Engineer: The target is a signal transduction histidine kinase dimerisation/phosphoacceptor domain-containing protein from Acidobacteriota.

Target sequence: MKLAGRTQIMAEENKVPQELVKELRVLAHDLSNALETIVQATYLLSQATLREDTRRWVELIDQSSQEAVRLNKKLREILRSQG

Starting antibody Fv, numbered sequentially along each chain: VH: EVKLHQSGAELVNPGASVKISCKAPGYRFAIQLMEWVKQRPGHGLEWIGEIEINKGGTNYNEKFKDKATFTADTSSNTAYMQLSSLTSDDSAVYYCAKWLFRYWGQGTTVTVSS VL: DIELTQSPSSMYASLGERVTITCKASQDISILFNWFQQKPGKSPKTLIYHASKLMDGVPSRFSGSGSGQDYSLIISSLEFEDMGIYYCLQISATSATFGGGTKLELK

In silico complex, binder last:
Amino acid sequence: MKLAGRTQIMAEENKVPQELVKELRVLAHDLSNALETIVQATYLLSQATLREDTRRWVELIDQSSQEAVRLNKKLREILRSQG
Amino acid sequence: EVKLHQSGAELVNPGASVKISCKAPGYRFAIQLMEWVKQRPGHGLEWIGEIEINKGGTNYNEKFKDKATFTADTSSNTAYMQLSSLTSDDSAVYYCAKWLFRYWGQGTTVTVSS
Amino acid sequence: DIELTQSPSSMYASLGERVTITCKASQDISILFNWFQQKPGKSPKTLIYHASKLMDGVPSRFSGSGSGQDYSLIISSLEFEDMGIYYCLQISATSATFGGGTKLELK
């Protein structure tokens, strides 16, 4: 049971254990796919004839989903730095 | 980050028209609204309406539907508001806003000479 | 149209004081509710969007809360640069509407 060496490495660099990194990478990839679907669906919705009272909700979805894409990209960059 | 640039101040005669521009930074969204607001001392802030820049759909405040006309140029990501049949009541500072009022333009002062 | 009633219309407060400004809507509104500040001769600056989310670069002493018809902007510890007029705004209905404003002055 040799957690001491791994614990010290994690403490000095504040790194996430590699098994967790692998799981988080899969989740980030799956999240990217889901977000791509949302962005594409929002684009298709924006091409439809929208009632004037629904345009704001479509814009809200578009902005929020693109923000989520940017956040997930940052998450993937952090995970990449963990090796 | 989102800087909106409006055209400069206007001094105009009664009965004339004026066209105010509001340029937004690069197009990144499938749907984007530009809001227009009038501000006069003693009358607070009034929403004039909005235009969807990419397809040109509009939504006007009923009070302004015979006063204001919105257009947009998608290639320059610029929205325009034309005010017609100007009177002294149209003298005001006019703002554009984007991202559902998260970002505001610097304002355009319109002065209608009496 | 949804009417927004701001309270108070003006107030004086001391540096370091906790300031609360309220906005009451004439009917329930949803997530699209903002607070913005305007200083004399300047354009509006949004502080809070979606009722409670802080704009980037806005100090953490600002916060927003509320739902339905009742909304509040809170400044936890007043700073000199916080002087100005504060407005609420709803964009949930077809027509956007503004509160009447709250003028905040230093004691």
């Amino acid at each position: 049971m040799k957690l001491a060496g791994r614990t010290q490495i994690m403490a000095e660099e504040n790194k996430v254990p590699q098994e967790l990194v692998k799981e988080l990478r899969v989740l980030a990839h799956d999240l990217s796919n889901a977000l791509e679907t949302i962005v594409q669906a929002t684009y298709l919705l924006s091409q439809a004839t929208l009632r004037e009272d629904t345009r704001r909700w479509v814009e809200l979805i578009d902005q929020s989903s693109q923000e989520a894409v940017r956040l997930n990209k940052k998450l993937r960059e952090i995970l990449r730095s963990q090796g | 980050e989102v800087k909106l640039h409006q055209s400069g101040a206007e001094l105009v005669n009664p009965g004339a028209s004026v066209k105010i521009s509001c340029k937004a930074p690069g197009y990144r969204f499938a749907i984007q609204l530009m809001e227009w607001v009038k501000q006069r001392p003693g009358h607070g802030l009034e929403w004039i309406g909005e235009i969807e820049i990419n397809k040109g759909g509009t939504n006007y405040n009923e009070k302004f539907k015979d006063k204001a006309t919105f257009t947009a140029d998608t290639s320059s990501n610029t929205a325009y508001m034309q005010l017609s049949s100007l009177t002294s009541d149209d003298s005001a500072v006019y703002y554009c806003a984007k991202w559902l009022f998260r970002y505001w333009g610097q304002g355009t002062t319109v002065t209608v000479s009496s | 149209d949804i009417e927004l009633t701001q309270s108070p219309s003006s107030m004086y407060a001391s540096l370091g004081e906790r300031v609360t400004i309220t906005c009451k809507a004439s009917q329930d509104i949803s997530i699209l509710f903002n607070w913005f500040q305007q200083k004399p001769g300047k354009s509006p600056k949004t502080l809070i969007y979606h009722a409670s989310k802080l704009m980037d670069g806005v100090p953490s002493r600002f916060s927003g809360s509320g739902s339905g018809q009742d909304y509040s902007l809170i400044i936890s510890s007043l700073e000199f640069e916080d002087m100005g007029i504060y407005y609420c705004l709803q964009i949930s209905a077809t027509s956007a509407t503004f509160g009447g404003g709250t003028k905040l002055e230093l004691k």

Analyst: All structures and binding outcomes here are computed, not measured.

Engineer: What comes of heavy-chain Gly57 to Asp in CDR-H2, with Trp99 to Asn in CDR-H3?

Analyst: The design ranks better and becomes the current lead. Heavy-chain Asp57 rests against target Arg55, which glycine only grazed, and Asn99 keeps tryptophan's contact with target Gln63. Heavy-chain Lys55 and Arg102 gain hydrogen bonds to the target's Ala48 backbone and Gln63, respectively. An acid near arginine and an amide near glutamine are plausible matches, though their contributions cannot be separated.

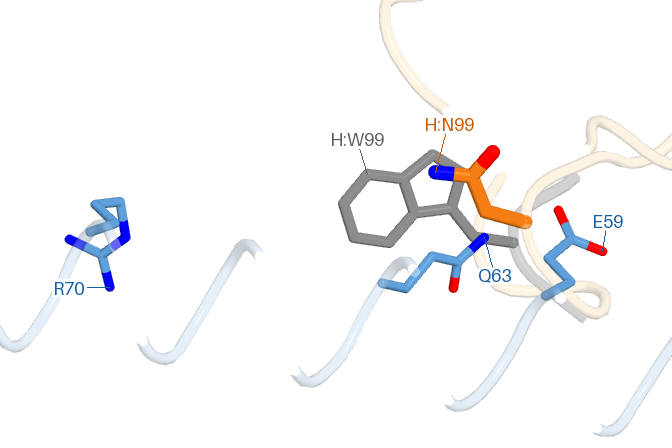
Heavy-chain Trp99 to Asn near target Glu59, Gln63 and Arg70, with the old side chain gray, the new one orange and target residues blue. Throughout, dashed lines are the polar contacts of just the one model drawn; the description keeps to bonds found in a majority of the models.

Engineer: With both carried forward, what about heavy-chain Lys55 to Arg and, in CDR-L2, light-chain His50 to Thr?

Analyst: The ranking is about the same, so the current lead stays. Heavy-chain lysine bonds to the target backbone at Ala48, while arginine also reaches Ser46 and Gln47, where a helix ends. Light-chain Thr50 gives up most of histidine's contact with target Leu60. The effects may cancel, or both may be small.

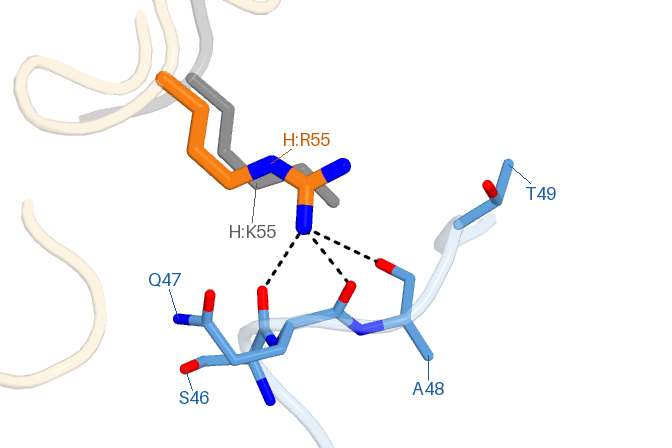
Heavy-chain Lys55 to Arg beside target Ser46, Gln47 and Ala48.

Engineer: And heavy-chain Asn99 to Ile with light-chain Ala93 to Arg, in CDR-L3?

Analyst: That is expected to be a far weaker binder. In the current lead, heavy-chain Asn99 meets target Gln63, and the light-chain Ala93 backbone bonds to target Arg56. The variant has no reliable modelled arrangement, so I can only suggest that isoleucine suits a polar neighbor poorly, or that a bulky positive side chain is unwelcome near Arg56.

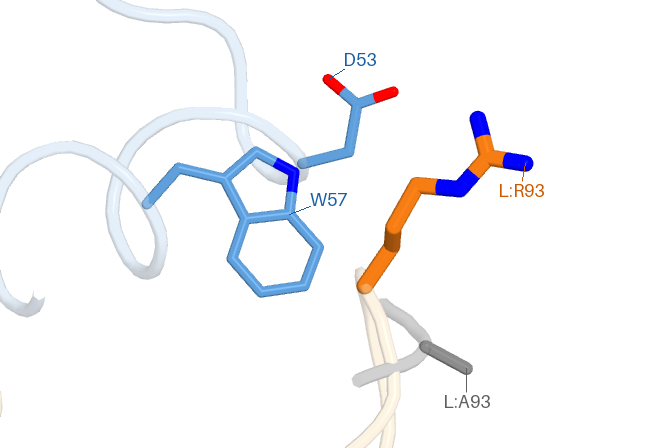
Light-chain Ala93 to Arg near target Asp53 and Trp57.

Engineer: Suppose CDR-H1 takes heavy-chain Ile31 to Glu and Leu33 to Ile, alongside light-chain Ser30 to Lys in CDR-L1 and Ile91 to Val in CDR-L3.

Analyst: It ranks far worse, and the complex cannot be placed with confidence. Heavy-chain Ile31 and Leu33 normally cover the target helix across Arg55, Arg56, Val58 and Glu59. Light-chain Ile91 lies against target Arg56, while Ser30 skims target Trp57. Putting an acid beside Val58 and Glu59 is one possible cause among several.

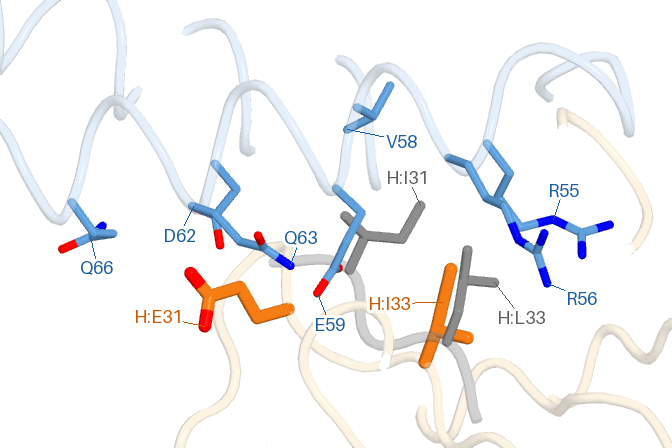
Heavy-chain Ile31 to Glu and Leu33 to Ile near target Arg55, Arg56, Val58 and Glu59.

Engineer: How do heavy-chain Lys55 to Ala and Asp57 to Tyr fare?

Analyst: They rank worse. Alanine cannot supply lysine's hydrogen bond to the target Ala48 backbone. Tyrosine still touches target Arg55 but lacks aspartate's complementary charge, and the backbone bond from heavy-chain Thr58 to that arginine disappears. CDR-H2 seems to lose polar anchoring.

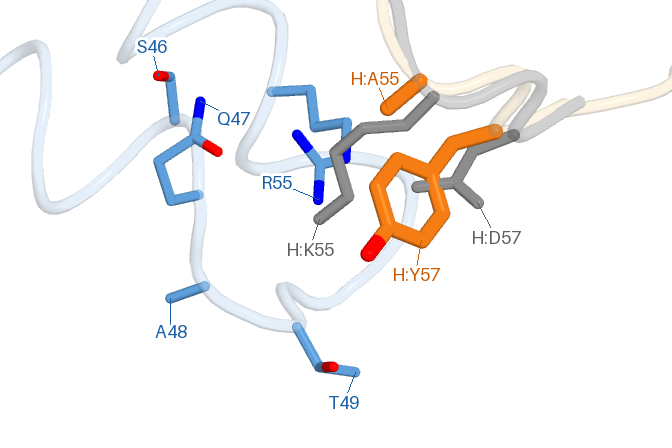
Heavy-chain Asp57 to Tyr and Lys55 to Ala near target Ala48 and Arg55.

Engineer: What about heavy-chain Tyr27 to Ser and Leu33 to Tyr, both in CDR-H1?

Analyst: A weaker binder is expected. Serine loses heavy-chain Tyr27's hydrogen bond to target Gln63. Heavy-chain Tyr33 keeps leucine's contacts with target Arg55 and Glu59, but not Arg56. Although heavy-chain Glu35 gains a salt bridge to Arg56, heavy-chain Ile31 and Asp57 slip off Arg55, suggesting that the larger ring disturbs the fit.

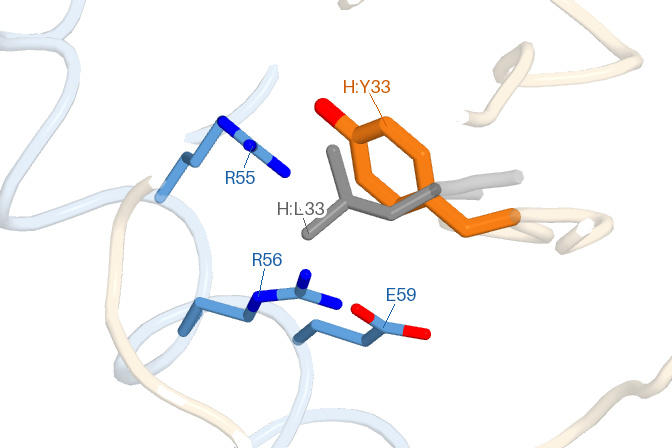
Heavy-chain Leu33 to Tyr beside target Arg55, Arg56 and Glu59.

Engineer: Take heavy-chain Phe29 to Tyr, Ala30 to Ser and, in CDR-H3, Leu100 to Tyr, plus light-chain Ser30 to Ile.

Analyst: This combination ranks worse. The two CDR-H1 substitutions preserve their contacts, and light-chain Ile30 makes no lasting one. Heavy-chain Tyr100 trades leucine's packing against target Arg56 for hydrogen bonds to the target's Arg56 and Leu60 backbone. New salt bridges form, but heavy-chain Leu33 leaves target Arg55 and light-chain His50 leaves Leu60. The added polar contacts may not repay the lost packing.

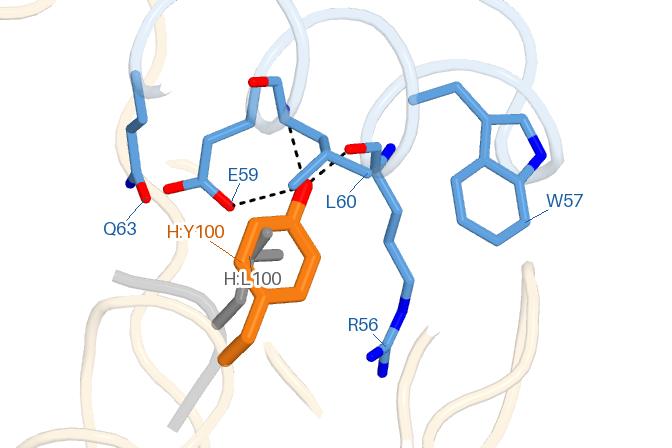
Heavy-chain Leu100 to Tyr near target Arg56, Glu59 and Leu60.

Engineer: What happens with heavy-chain Tyr27 to His and light-chain His50 to Trp?

Analyst: The ranking is essentially unchanged, and neither is kept. Heavy-chain His27 drops tyrosine's bond to target Gln63. The broad ring of light-chain Trp50 extends histidine's contact with target Leu60 to Gln63 and Ser64, without a net predicted benefit.

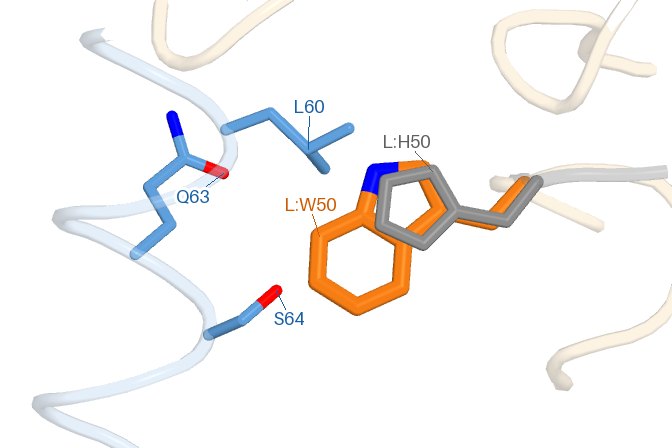
Light-chain His50 to Trp beside target Leu60, Gln63 and Ser64.

Engineer: And heavy-chain Tyr27 to His paired with heavy-chain Lys55 to Gly?

Analyst: That pair ranks worse. The bonds to target Gln63 and the Ala48 backbone both vanish, although heavy-chain Asp57 gains a salt bridge to target Arg55. Together with the alanine variant, this suggests that heavy-chain position 55 benefits from a long hydrogen-bond donor, though neither trial isolates it.

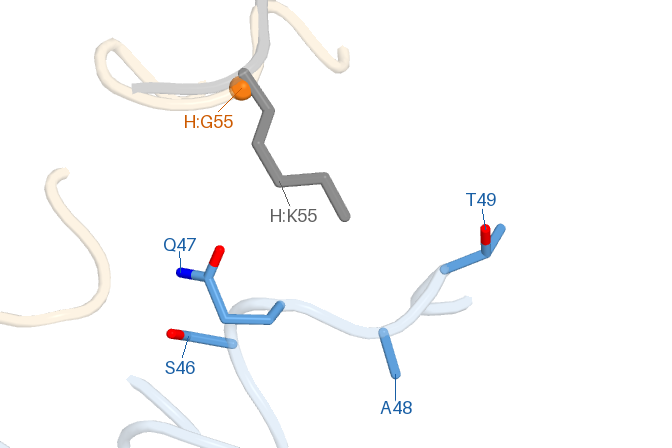
Heavy-chain Lys55 to Gly near target Ser46, Gln47 and Ala48.

Engineer: Consider heavy-chain Tyr27 to Glu and Lys55 to Arg, with light-chain Thr94 to Asp and Ser95 to Phe in CDR-L3.

Analyst: The result is expected to be a weaker binder. Heavy-chain Arg55 again bonds along the target backbone, but Glu27 loses the link to target Gln63. Light-chain Phe95 gains a backbone bond to target Arg56, while Asp94 loses one and sits against target Asp53. Bringing those acids together may be costly.

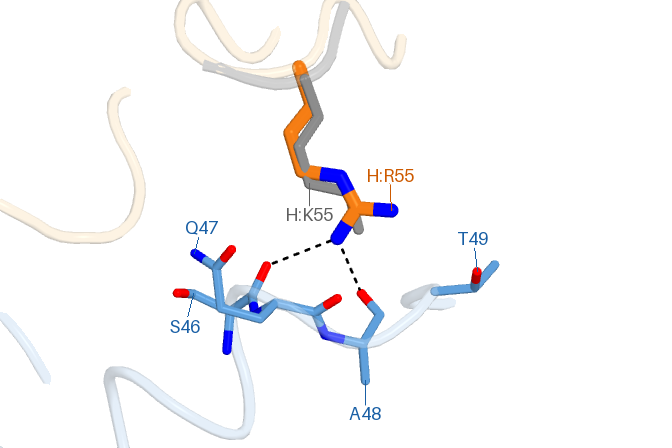
Heavy-chain Lys55 to Arg near target Ser46, Gln47, Ala48 and Thr49.

Engineer: What of heavy-chain Asn59 to Ala, in CDR-H2, and light-chain Thr94 to Asn?

Analyst: They rank worse. The shorter alanine loses most of asparagine's contact with target Glu52, and light-chain Asn94 lacks threonine's backbone bond to target Arg56. Other bonds to Arg56 appear, but the hold on the target's Glu52 and Asp53 loop may be looser. Asparagine is neutral, so charge alone cannot explain this result.

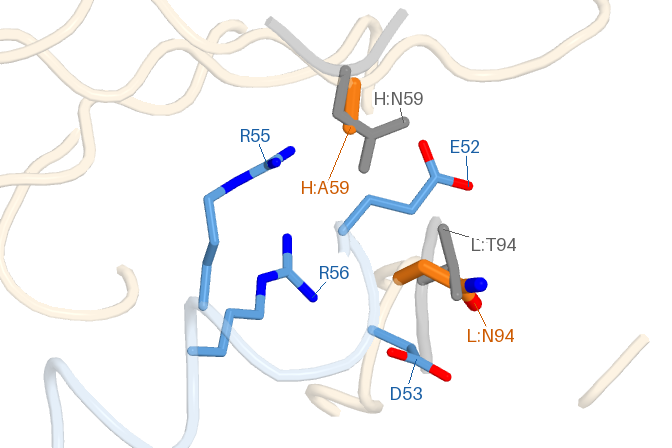
Heavy-chain Asn59 to Ala and light-chain Thr94 to Asn near target Glu52, Asp53 and Arg56.

Engineer: How about heavy-chain Thr58 to Asp with light-chain Thr94 to Glu?

Analyst: The prediction is for a weaker binder. Both positions keep their backbone bonds, to target Arg55 and Arg56 respectively. However, light-chain Glu94 brings its negative charge close to target Glu52, making repulsion a plausible contributor.

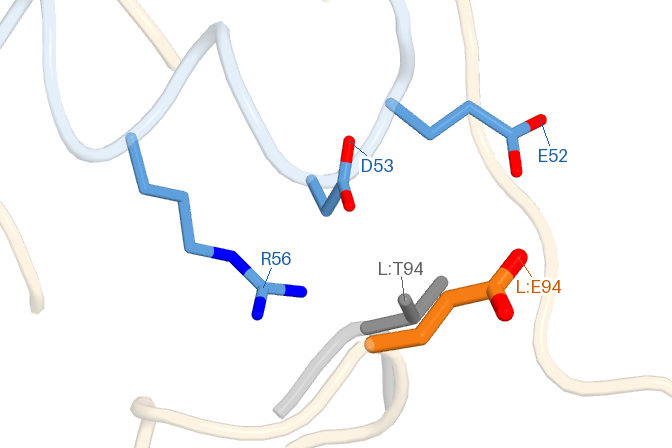
Light-chain Thr94 to Glu near target Glu52, Asp53 and Arg56.

Engineer: And heavy-chain Phe29 to Tyr with heavy-chain Asn59 to Arg?

Analyst: It ranks level with the current lead, which stays. Tyrosine covers target Asp62, Gln63 and Gln66 just as phenylalanine does. Arginine adds a salt bridge and a backbone bond at target Glu52, but heavy-chain Leu100 leaves target Glu59 and light-chain His50 leaves target Leu60. Those losses may offset the charge pairing.

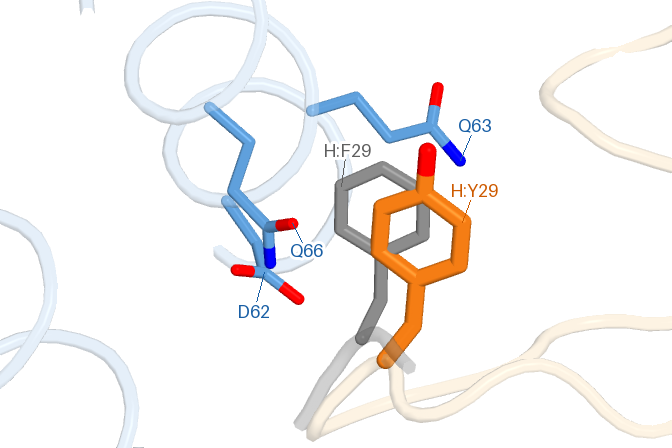
Heavy-chain Phe29 to Tyr beside target Asp62, Gln63 and Gln66.

Engineer: What follows from heavy-chain Phe29 to Gly, with light-chain Ser30 to Asn, Ser92 to Gly and Ala93 to Gly?

Analyst: This is expected to be a stronger binder and becomes the current lead. Heavy-chain Gly29 surrenders nearly all the ring's contacts, and light-chain Asn30 makes no stable one. In CDR-L3, the backbone bonds to target Arg56 move from light-chain positions 91, 93 and 94 to Gly92 and Ser95, while Thr94 settles against target Glu52 and Asp53. Flexible glycines may let the loop fit better, but no single substitution can take the credit.

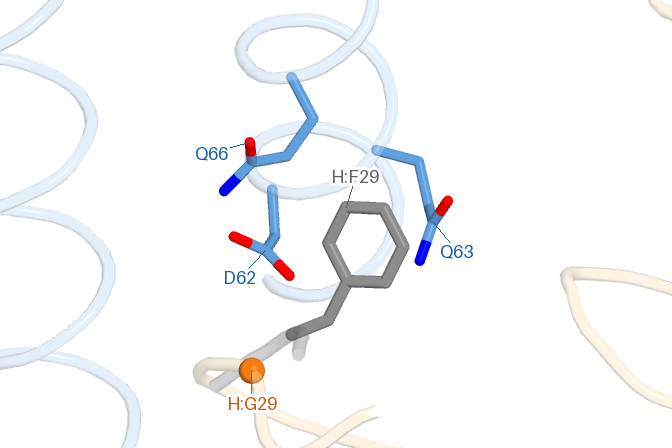
Heavy-chain Phe29 to Gly near target Asp62, Gln63 and Gln66.

Engineer: Building on those four, what about heavy-chain Tyr27 to Phe and light-chain Ile31 to Phe, in CDR-L1?

Analyst: The pair ranks better and is carried forward as the current lead. Heavy-chain Tyr27 now only brushes the target, so losing its hydroxyl probably costs little. Light-chain Phe31 lies against target Leu60, which isoleucine scarcely reached, and heavy-chain Ile31 gains contact with target Ser46. Covering the hydrophobic leucine is a plausible source of improvement.

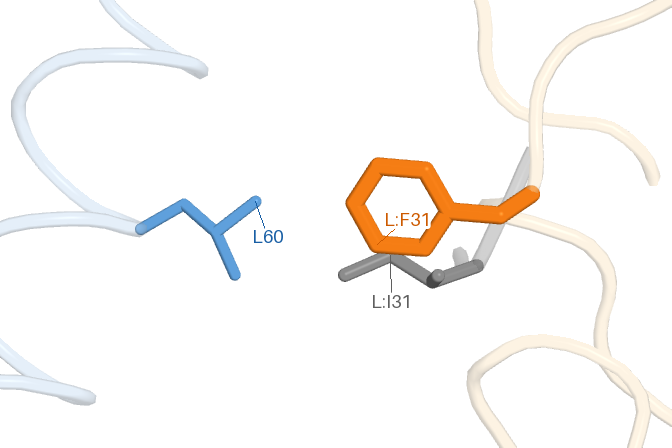
Light-chain Ile31 to Phe beside target Leu60.

Engineer: What if the heavy chain takes Ile31 to Lys and Leu33 to Glu?

Analyst: It ranks far worse, with no dependable model of the complex. The original side chains cover target Ser46, Val58 and the Arg55, Arg56 and Glu59 cluster. Despite its charges, this patch seems to favor nonpolar partners, perhaps because they fit against the hydrocarbon stems of its side chains.

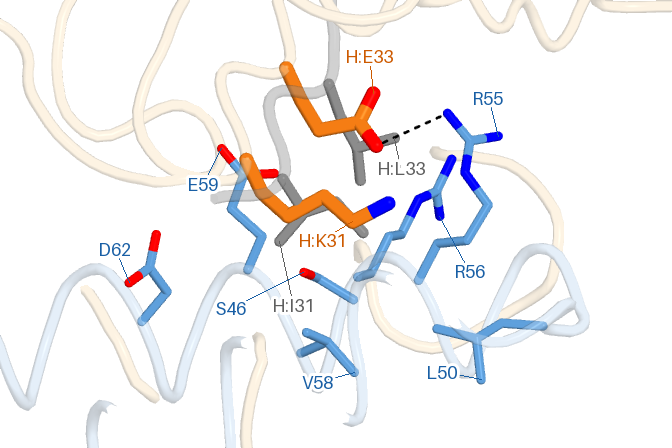
Heavy-chain Ile31 to Lys and Leu33 to Glu near target Arg55, Arg56, Val58 and Glu59.

Engineer: How does heavy-chain Ala30 to Ile do with light-chain Phe31 to Ser, Gly93 to Asp and Thr94 to Gln?

Analyst: A far weaker binder is expected. Heavy-chain Ile30 keeps alanine's contacts with target Tyr43 and Asp62 and adds Thr42 and Ser46. However, light-chain Ser31 abandons target Leu60, and Gln94 loses target Glu52. Light-chain Asp93 gains a backbone bond to target Arg56, but Gly92 loses its bond and Ile91 its packing there. The weakened light-chain contacts plausibly outweigh the gains.

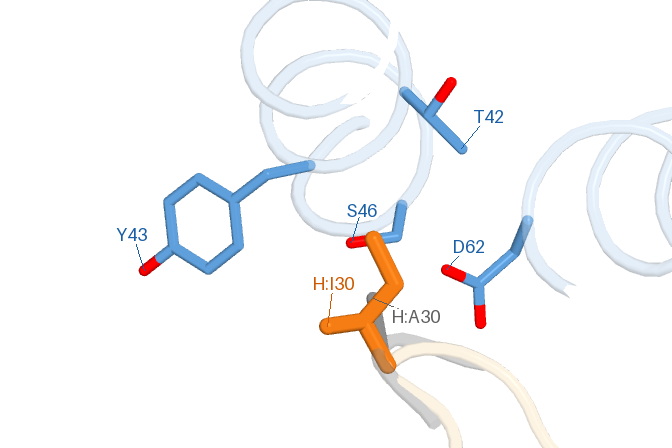
Heavy-chain Ala30 to Ile beside target Thr42, Tyr43, Ser46 and Asp62.

Engineer: And heavy-chain Ile31 to Val and Asp57 to Ile, with light-chain His50 to Tyr and Gly93 to Asn?

Analyst: That ranks far worse. The shorter valine no longer reaches target Arg55, and heavy-chain Ile57 touches it without aspartate's charge. Heavy-chain Thr58 loses its bond to that arginine, and Ala30 leaves target Tyr43. Light-chain Tyr50 improves contact with target Leu60, while Asn93 remains marginal. Erosion around target Arg55 may explain part of the drop.

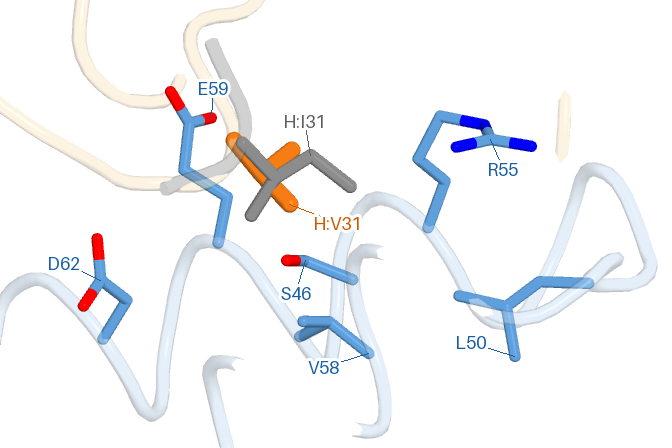
Heavy-chain Ile31 to Val near target Ser46, Arg55, Val58 and Glu59.

Engineer: Which design is best overall?

Analyst: The one combining heavy-chain Tyr27 to Phe, Phe29 to Gly, Gly57 to Asp and Trp99 to Asn with light-chain Ser30 to Asn, Ile31 to Phe, Ser92 to Gly and Ala93 to Gly. It ranks far better than the start, and its predicted interface carries moderate confidence.

Final sequences: VH: EVKLHQSGAELVNPGASVKISCKAPGFRGAIQLMEWVKQRPGHGLEWIGEIEINKGDTNYNEKFKDKATFTADTSSNTAYMQLSSLTSDDSAVYYCAKNLFRYWGQGTTVTVSS VL: DIELTQSPSSMYASLGERVTITCKASQDINFLFNWFQQKPGKSPKTLIYHASKLMDGVPSRFSGSGSGQDYSLIISSLEFEDMGIYYCLQIGGTSATFGGGTKLELK

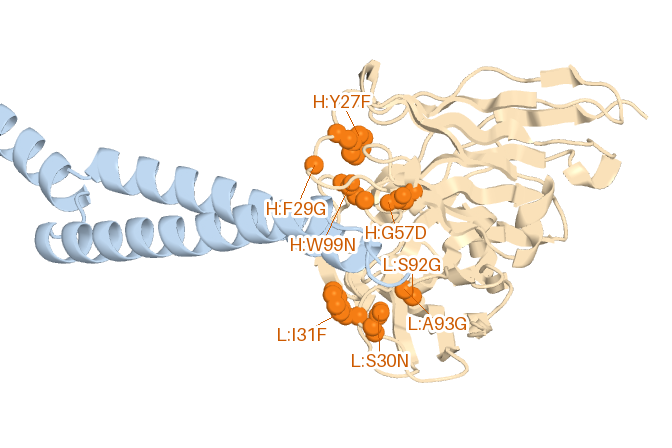
The whole final complex, with the target pale blue, the binder pale orange and side chains that differ from the start as orange spheres.

Engineer: What does this target want from a binder?

Analyst: The predictions favor nonpolar packing on the helix from target Arg55 to Leu60, supplied by heavy-chain Ile31, Leu33 and Leu100 and light-chain Phe31, Leu32 and Ile91. Polar partners surround it. Target Arg56 pairs with heavy-chain Glu35 and Glu50 and the backbone of a glycine-containing CDR-L3, while target Glu59 pairs with heavy-chain Lys98. On the heavy chain, the favored choices are a long donor at 55 for the target backbone near Ala48, Asp57 beside target Arg55, and Asn99 beside target Gln63.

The predictions disfavor charges at heavy-chain 31 and 33, tiny side chains at heavy-chain 55, and replacing light-chain Thr94, where acids face an acidic target loop. Because the substitutions come in groups, these preferences are inferences, and extra contacts alone do not ensure a better ranking.